# Side-chain replacements in a minibinder against a PqqD family protein

The target is a PqqD family protein from Bacteroidales, or possibly one domain of it. Its binding site spans several strands, their adjoining loops and a neighbouring helical surface. A 94-residue minibinder meets this site with an N-terminal loop, a strand that pairs with a target strand, and helices 1 and 3.

Target sequence: MKIKKGFTLHQVGDEYIIMQSGTGNVDFSNIISLNPTAARLWKSVEGKEFDVKMLTIYLTEHYEVEADTAACDARQVIKDWLKAGIIE

Starting binder sequence: SKPKLEPGDNANQMVEFNAGNGGEPISKREISETTEILMIFASATRDALDAGKSEDEMEAAVLEAAKGSPKARRVAKEFLALAKRLLREQRENQ

The two are predicted to dock like this:
């Protein structure tokens, strides 16, 4: 999987938001908010091919979390990002 | 030691916002105050641009929406800086 072209992460106030702007027109109709952990995961895979294992490893390396819990969270993040249409 | 990954602070708390649907989030998850403020500003921006208004008129619309609270005004300034930068980059790539 990879981040779709034109989706970029920005911080506004205490929120992290994803905007689509690199495909010719800025889309103010679709703003996606990420919590701080999801924002860190996003930054870790920007410009890369990734899978659930890479996100799981990131969580276990940066958080005090059991591997099974991290894998469950990583699968949910991928499910949410697929549903939002921001990864492929 | 590393920070703990708490269930309520996990990576899957995500809100999708679509201003074209009246500003309601697609997800029915909890929405922060800042995200609610951003939904209002994104709608004001889209409406102004769709109406063919200038960036100054778009800015005025966002600032008008923000006048009710000091937090909304601070968020509006950061949002407008981002929006203007993205719109400038769009023009420069044409």
């Amino acid at each position: 999987m990879k981040i779709k072209k034109g989706f970029t992460l920005h911080q506004v106030g205490d929120e992290y938001i994803i905007m689509q702007s690199g495909t010719g027109n800025v889309d103010f109709s679709n703003i996606i908010s990420l919590n701080p952990t999801a924002a860190r995961l996003w930054k870790s895979v920007e410009g890369k091919e990734f899978d659930v294992k890479m996100l799981t490893i990131y969580l276990t390396e940066h958080y005090e979390v059991e591997a099974d819990t991290a894998a469950c969270d990583a699968r949910q993040v991928i499910k949410d990002w697929l549903k939002a249409g921001i990864i492929e | 030691s590393k920070p703990k990954l708490e269930p309520g602070d996990n990576a899957n708390q995500m809100v999708e916002f679509n201003a074209g649907n009246g500003g309601e989030p697609i997800s029915k998850r909890e929405i922060s105050e800042t995200t609610e403020i951003l939904m209002i500003f994104a709608s004001a921006t889209r409406d102004a641009l769709d109406a063919g208004k200038s960036e100054d008129e778009m800015e005025a619309a966002v600032l008008e929406a923000a006048k009710g609270s000091p937090k909304a005004r601070r968020v509006a300034k950061e949002f407008l800086a981002l929006a203007k930068r993205l719109l400038r980059e769009q023009r420069e790539n044409q």

All structures and binding outcomes here are computational predictions, and none comes from an assay. Each mutant carries replacements in the binder and is compared with the parent, the best design up to that point.

## The binder's helices and strand

The L82->Q mutant, altered in helix 3, looks like a far worse binder than the parent in the prediction. L82 rests against target H10, and glutamine keeps that contact while adding a hydrogen bond to it. The new bond probably fails to repay the cost of partly burying a polar amide in place of leucine.

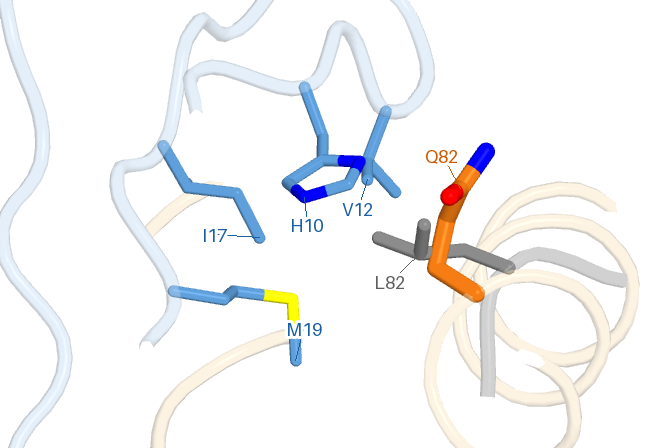
Binder L82->Q beside target H10, V12, I17 and M19, with the old side chain gray, the new one orange and target residues blue. Each close-up shows one of several predicted models, with close polar atoms joined by dashes; the text counts only contacts that most of the models share.

Under E16->V, in the strand, the interface is expected to become neither stronger nor weaker. Glutamate touches target I32 and A84, whereas valine reaches only I32. Neither the charge nor the A84 contact appears essential at this position.

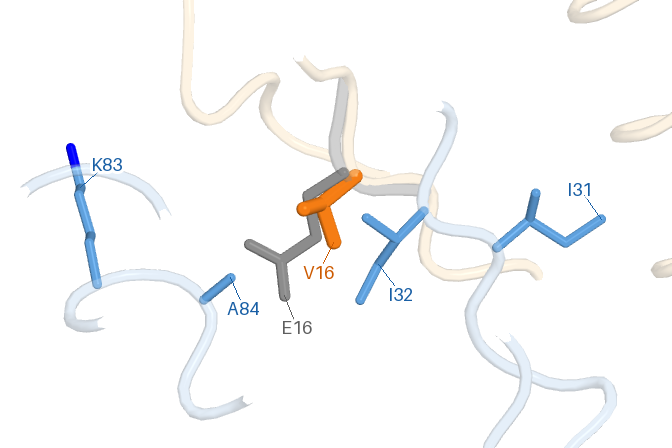
Binder E16->V with target I31, I32, K83 and A84.

The E78->D mutant is predicted to engage the target about as strongly as the parent does. From helix 3, either acid forms a hydrogen bond to the backbone of target G13, and aspartate also touches V12. The preserved bond may explain why the shorter side chain is tolerated.

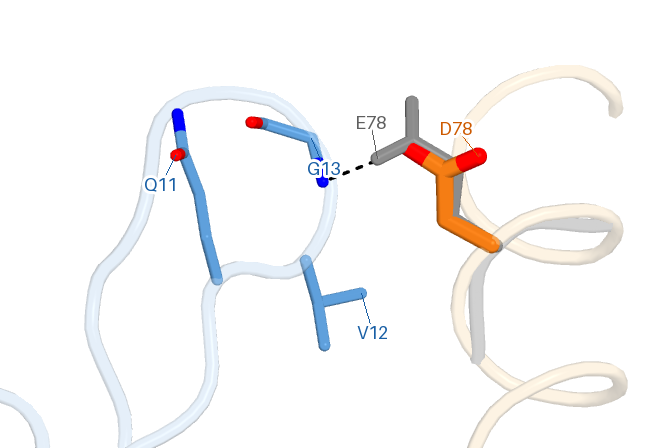
Binder E78->D with target Q11, V12 and G13.

For L38->A, in helix 1, computed binding is lower. Leucine lies against target V12 and E15, while alanine loses both and only grazes target I31. A methyl group is probably too small to cover this patch, and the starting design remains the parent.

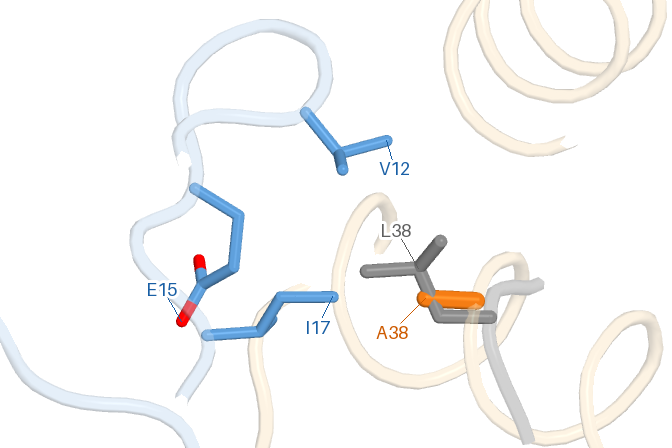
Binder L38->A with target V12, E15 and I17.

## The N-terminal loop and the region around the paired strands

Relative to the parent, L5->K leaves the modelled association essentially unaltered. In the N-terminal loop, lysine retains leucine's contacts with target L59, Y63 and V65, adding a salt bridge to D73 and a backbone hydrogen bond with E64. Its methylene chain seems to stand in for leucine, while the polar additions bring no net gain.

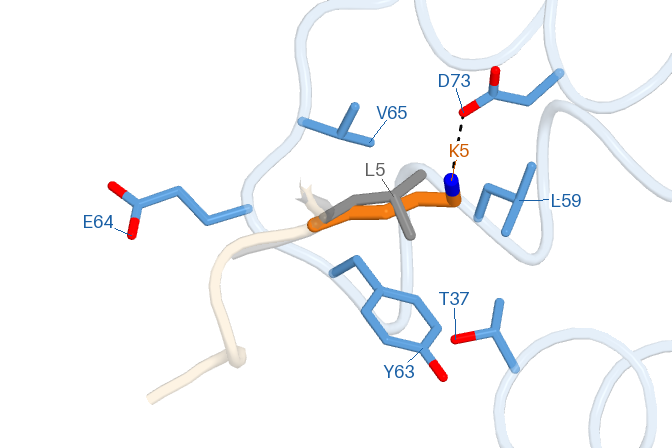
Binder L5->K with target T37, L59, Y63, E64, V65 and D73.

As modelled, the D9->E mutant looks like neither a better nor a worse binder than the parent. Aspartate in this loop only skims target N35 and T37, and glutamate only skims N35, so the extra length has little apparent use.

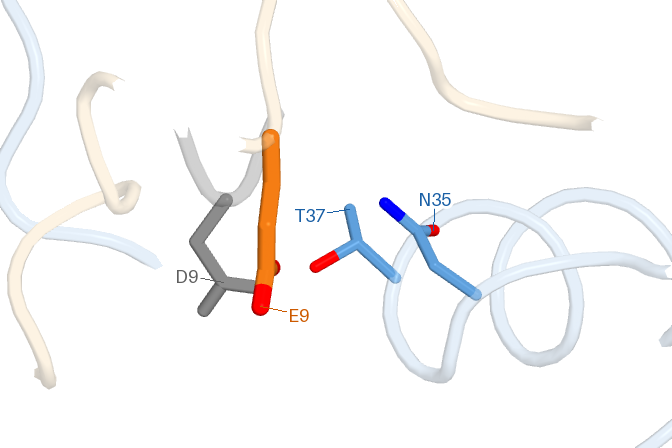
Binder D9->E with target N35 and T37.

Under T35->M, in helix 1, the interface is predicted to become stronger. Threonine's hydrogen bond to target E15 gives way to methionine packing against E15, I31 and S33. The long, flexible side chain reaches the target's pairing strand, and the surface it buries plausibly outweighs the lost bond. This mutant becomes the parent.

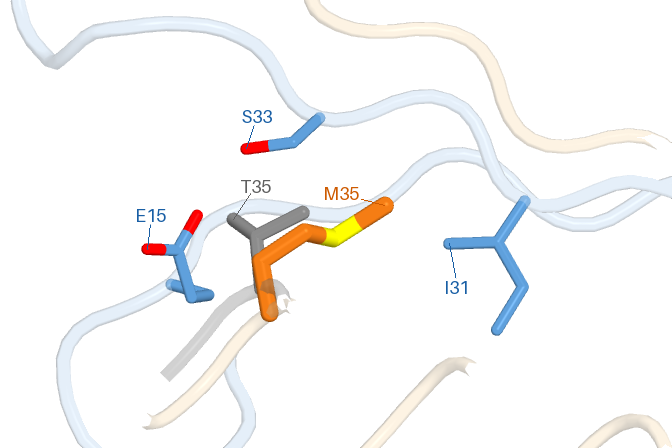
Binder T35->M with target E15, I31 and S33.

The N18->D mutant is expected to engage the target about as strongly as its parent. At this end of the binder's strand, both residues make only marginal contact with target S29 and N30, which may be why the added charge matters little.

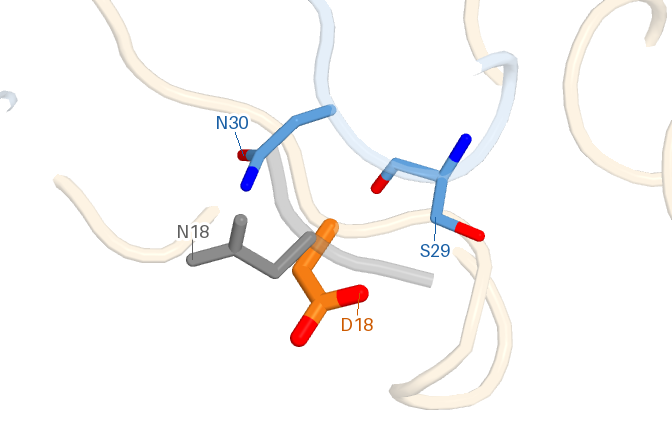
Binder N18->D with target S29 and N30.

## The helical face and the N-terminus

For A42->D together with L86->M, predicted binding is far lower. In helix 1, A42 touches target I31, and aspartate meets both I31 and F28. In helix 3, methionine keeps leucine's contacts with target M19 and V26 and extends to Q20 and S21. A carboxylate pressed against hydrophobic side chains is a plausible cost, but neither replacement is tested alone.

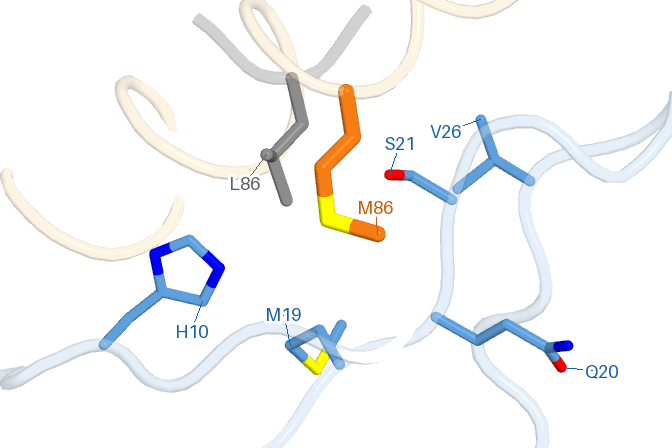
Binder L86->M with target H10, M19, Q20, S21 and V26.

Relative to the parent, L38->F makes no clear difference to the computed association. Phenylalanine keeps target V12 and gains I17 and I31, but gives up E15. Nearby, binder M35 and A42 lose contact with target I31 as binder F17 and M39 gain it. The ring appears to redistribute the packing without improving it.

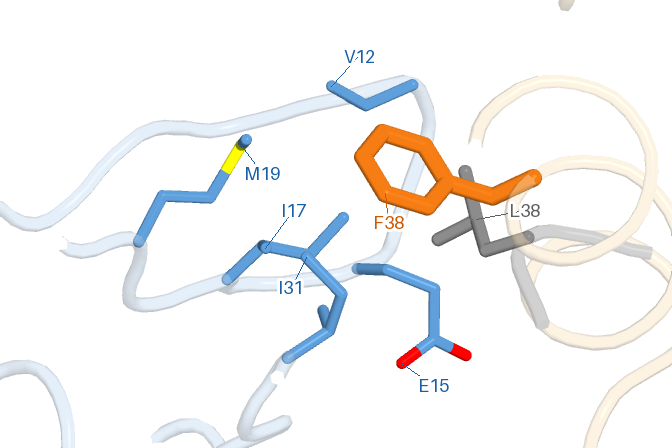
Binder L38->F with target V12, E15, I17, M19 and I31.

The mutant combining K2->Y and L86->I looks like a worse binder than the parent in the prediction. Near the N-terminus, tyrosine stays against target E61, H62 and Y63 but loses lysine's contact with E64 and its hydrogen bond to the T60 backbone. Isoleucine keeps target M19 and V26 and adds S21 and F28, while binder F79 loses target F28 and binder Q90 loses its bond to the target V26 backbone. Either change could be responsible.

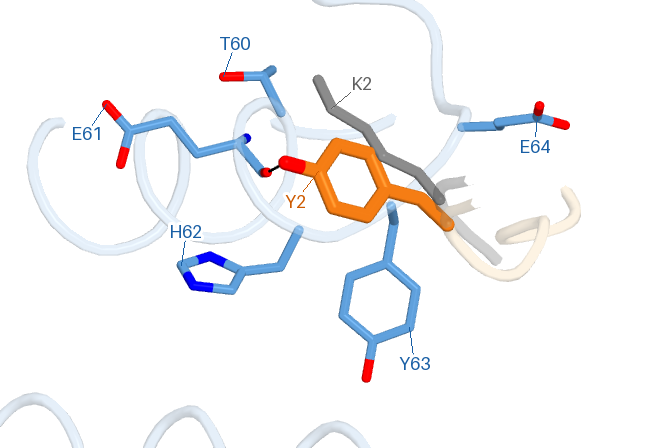
Binder K2->Y with target T60, E61, H62, Y63 and E64.

Under L38->I, the modelled interface becomes stronger. Isoleucine retains leucine's contacts with target V12 and E15 and adds I17, which binder M35 now also reaches. Phenylalanine reaches I17 at the expense of E15, and alanine reaches none of these, suggesting that a medium-sized, β-branched side chain best fits the whole patch. I38 is carried forward with M35.

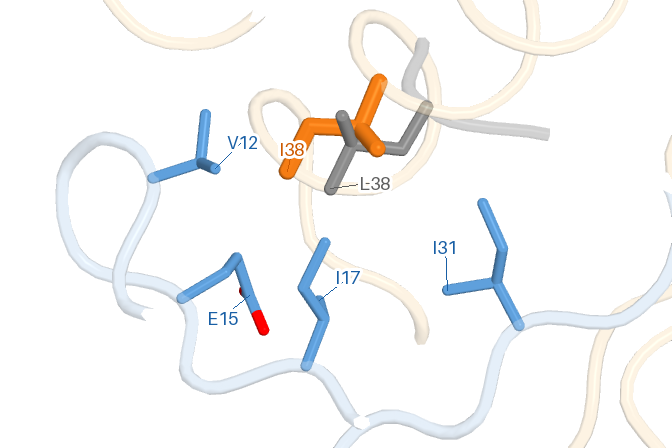
Binder L38->I with target V12, E15, I17 and I31.

## The binder's loop and strand segment

The L5->Y mutant is predicted to engage the target about as strongly as the parent. Tyrosine preserves the contacts with target L59, Y63 and V65, reaches T69 and forms a hydrogen bond to D73. Meanwhile binder N10 loses its packing against target D73, and binder Q13 loses target V77 and D80, so gains and losses may cancel.

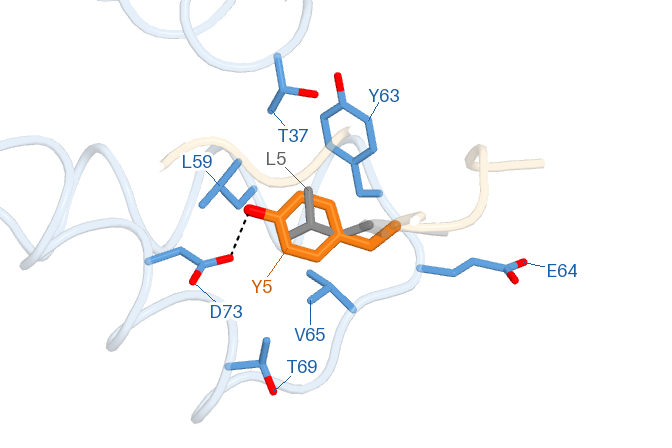
Binder L5->Y with target T37, L59, Y63, E64, V65, T69 and D73.

For E16->Y, computed binding is steady. Like glutamate, tyrosine touches target I32 and A84, and it adds a hydrogen bond to the backbone of target D80. Taken with the valine mutant, this suggests a strand position with little side-chain preference.

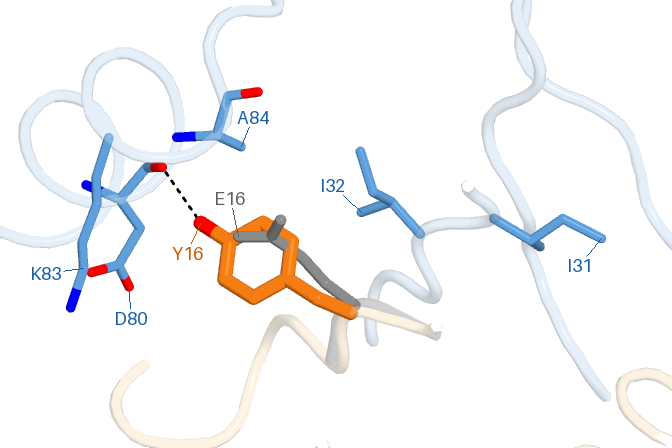
Binder E16->Y with target I31, I32, D80, K83 and A84.

Relative to the parent, A19->H is not expected to alter the association appreciably. Just beyond the binder's strand, histidine still lies against target S29 but lacks alanine's backbone hydrogen bond to it. The contacts do not explain why that loss is tolerated.

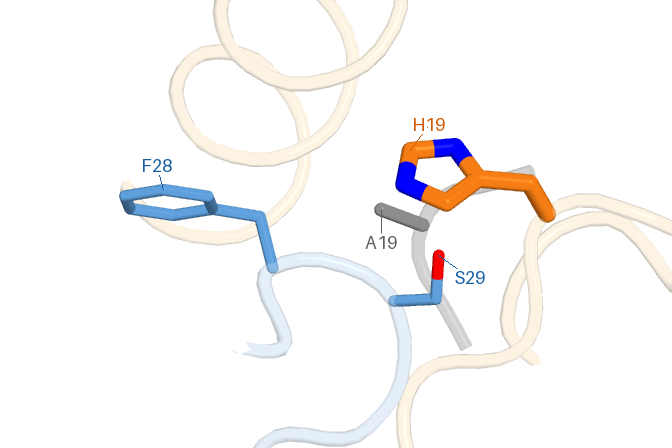
Binder A19->H with target F28 and S29.

The mutant combining N10->L and M14->L is modelled as a better binder than the parent. In the loop, L10 trades asparagine's hydrogen bond to target D73 for packing among T37, A38, L41, L59, D73 and V77 on the target's helices. In the strand, L14 keeps methionine's contact with target I32 and exchanges D80 for L34 and A84. Both leucines meet more nonpolar surface, a likely source of the gain, although their contributions cannot be separated. Both pass into the parent.

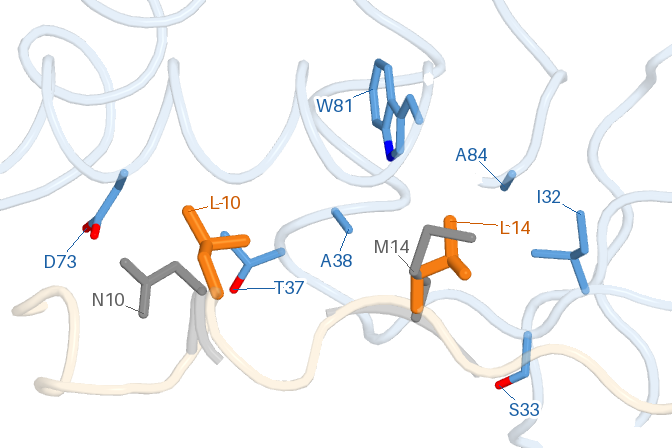
Binder N10->L and M14->L with target I32, S33, T37, A38, D73, W81 and A84.

Under L5->A, the interface is predicted to become weaker. Leucine here touches target Y63 and V65 and shares a backbone hydrogen bond with E64, whereas alanine keeps only Y63. Because lysine and tyrosine are tolerated in earlier parents, this loop position seems to need reach and nonpolar surface more than one particular shape. L5 is retained.

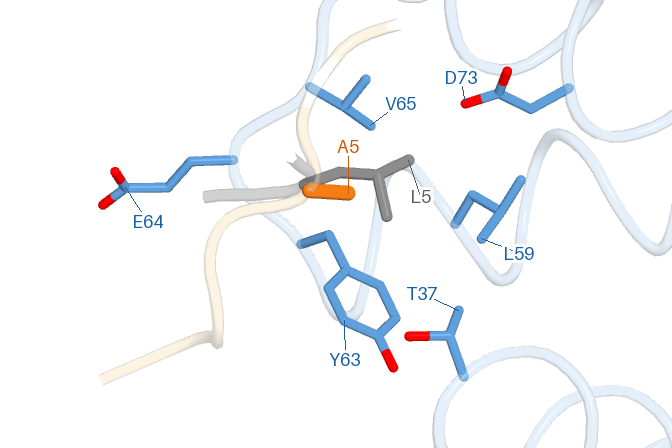
Binder L5->A with target T37, L59, Y63, E64, V65 and D73.

## The interface as a whole

The best design of the series carries N10->L, M14->L, T35->M and L38->I. Its predicted binding is far better than that of the starting design, and its interface is modelled with confidence.

Final binder sequence: SKPKLEPGDLANQLVEFNAGNGGEPISKREISETMEIIMIFASATRDALDAGKSEDEMEAAVLEAAKGSPKARRVAKEFLALAKRLLREQRENQ

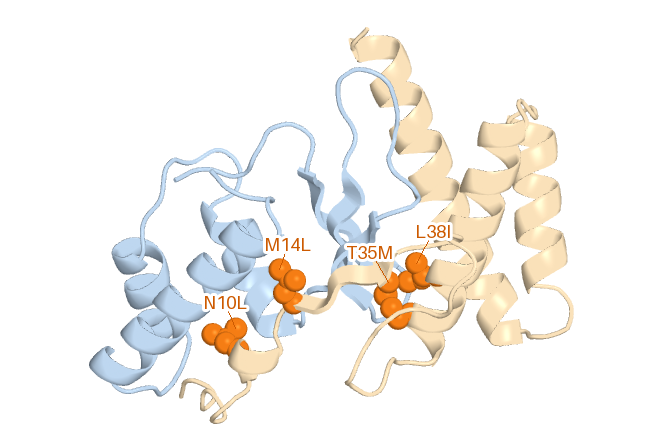
The final complex, with the target pale blue, the binder pale orange and the side chains that differ from the start as orange spheres.

Against this target, the predictions favor hydrophobic packing around a backbone pairing of binder V15 and F17 with target S33 and I31. On one side, they favor leucines at binder positions 10 and 14, assessed only as a pair, facing the target's helices and its I32 and L34. On the other, they favor methionine at binder position 35 and isoleucine at 38, which together cover target V12, E15 and I17. Binder position 82 is better served by leucine than by glutamine against target H10, and position 5 by a side chain long enough to span target Y63 and V65.

The predictions disfavor alanine at binder positions 5 and 38, as well as the combinations A42->D with L86->M and K2->Y with L86->I. Binder positions 9, 16, 18, 19 and 78 tolerate the replacements tried without benefiting from them. Overall, the predictions favor well-fitted nonpolar side chains over added hydrogen bonds, salt bridges or bulk alone.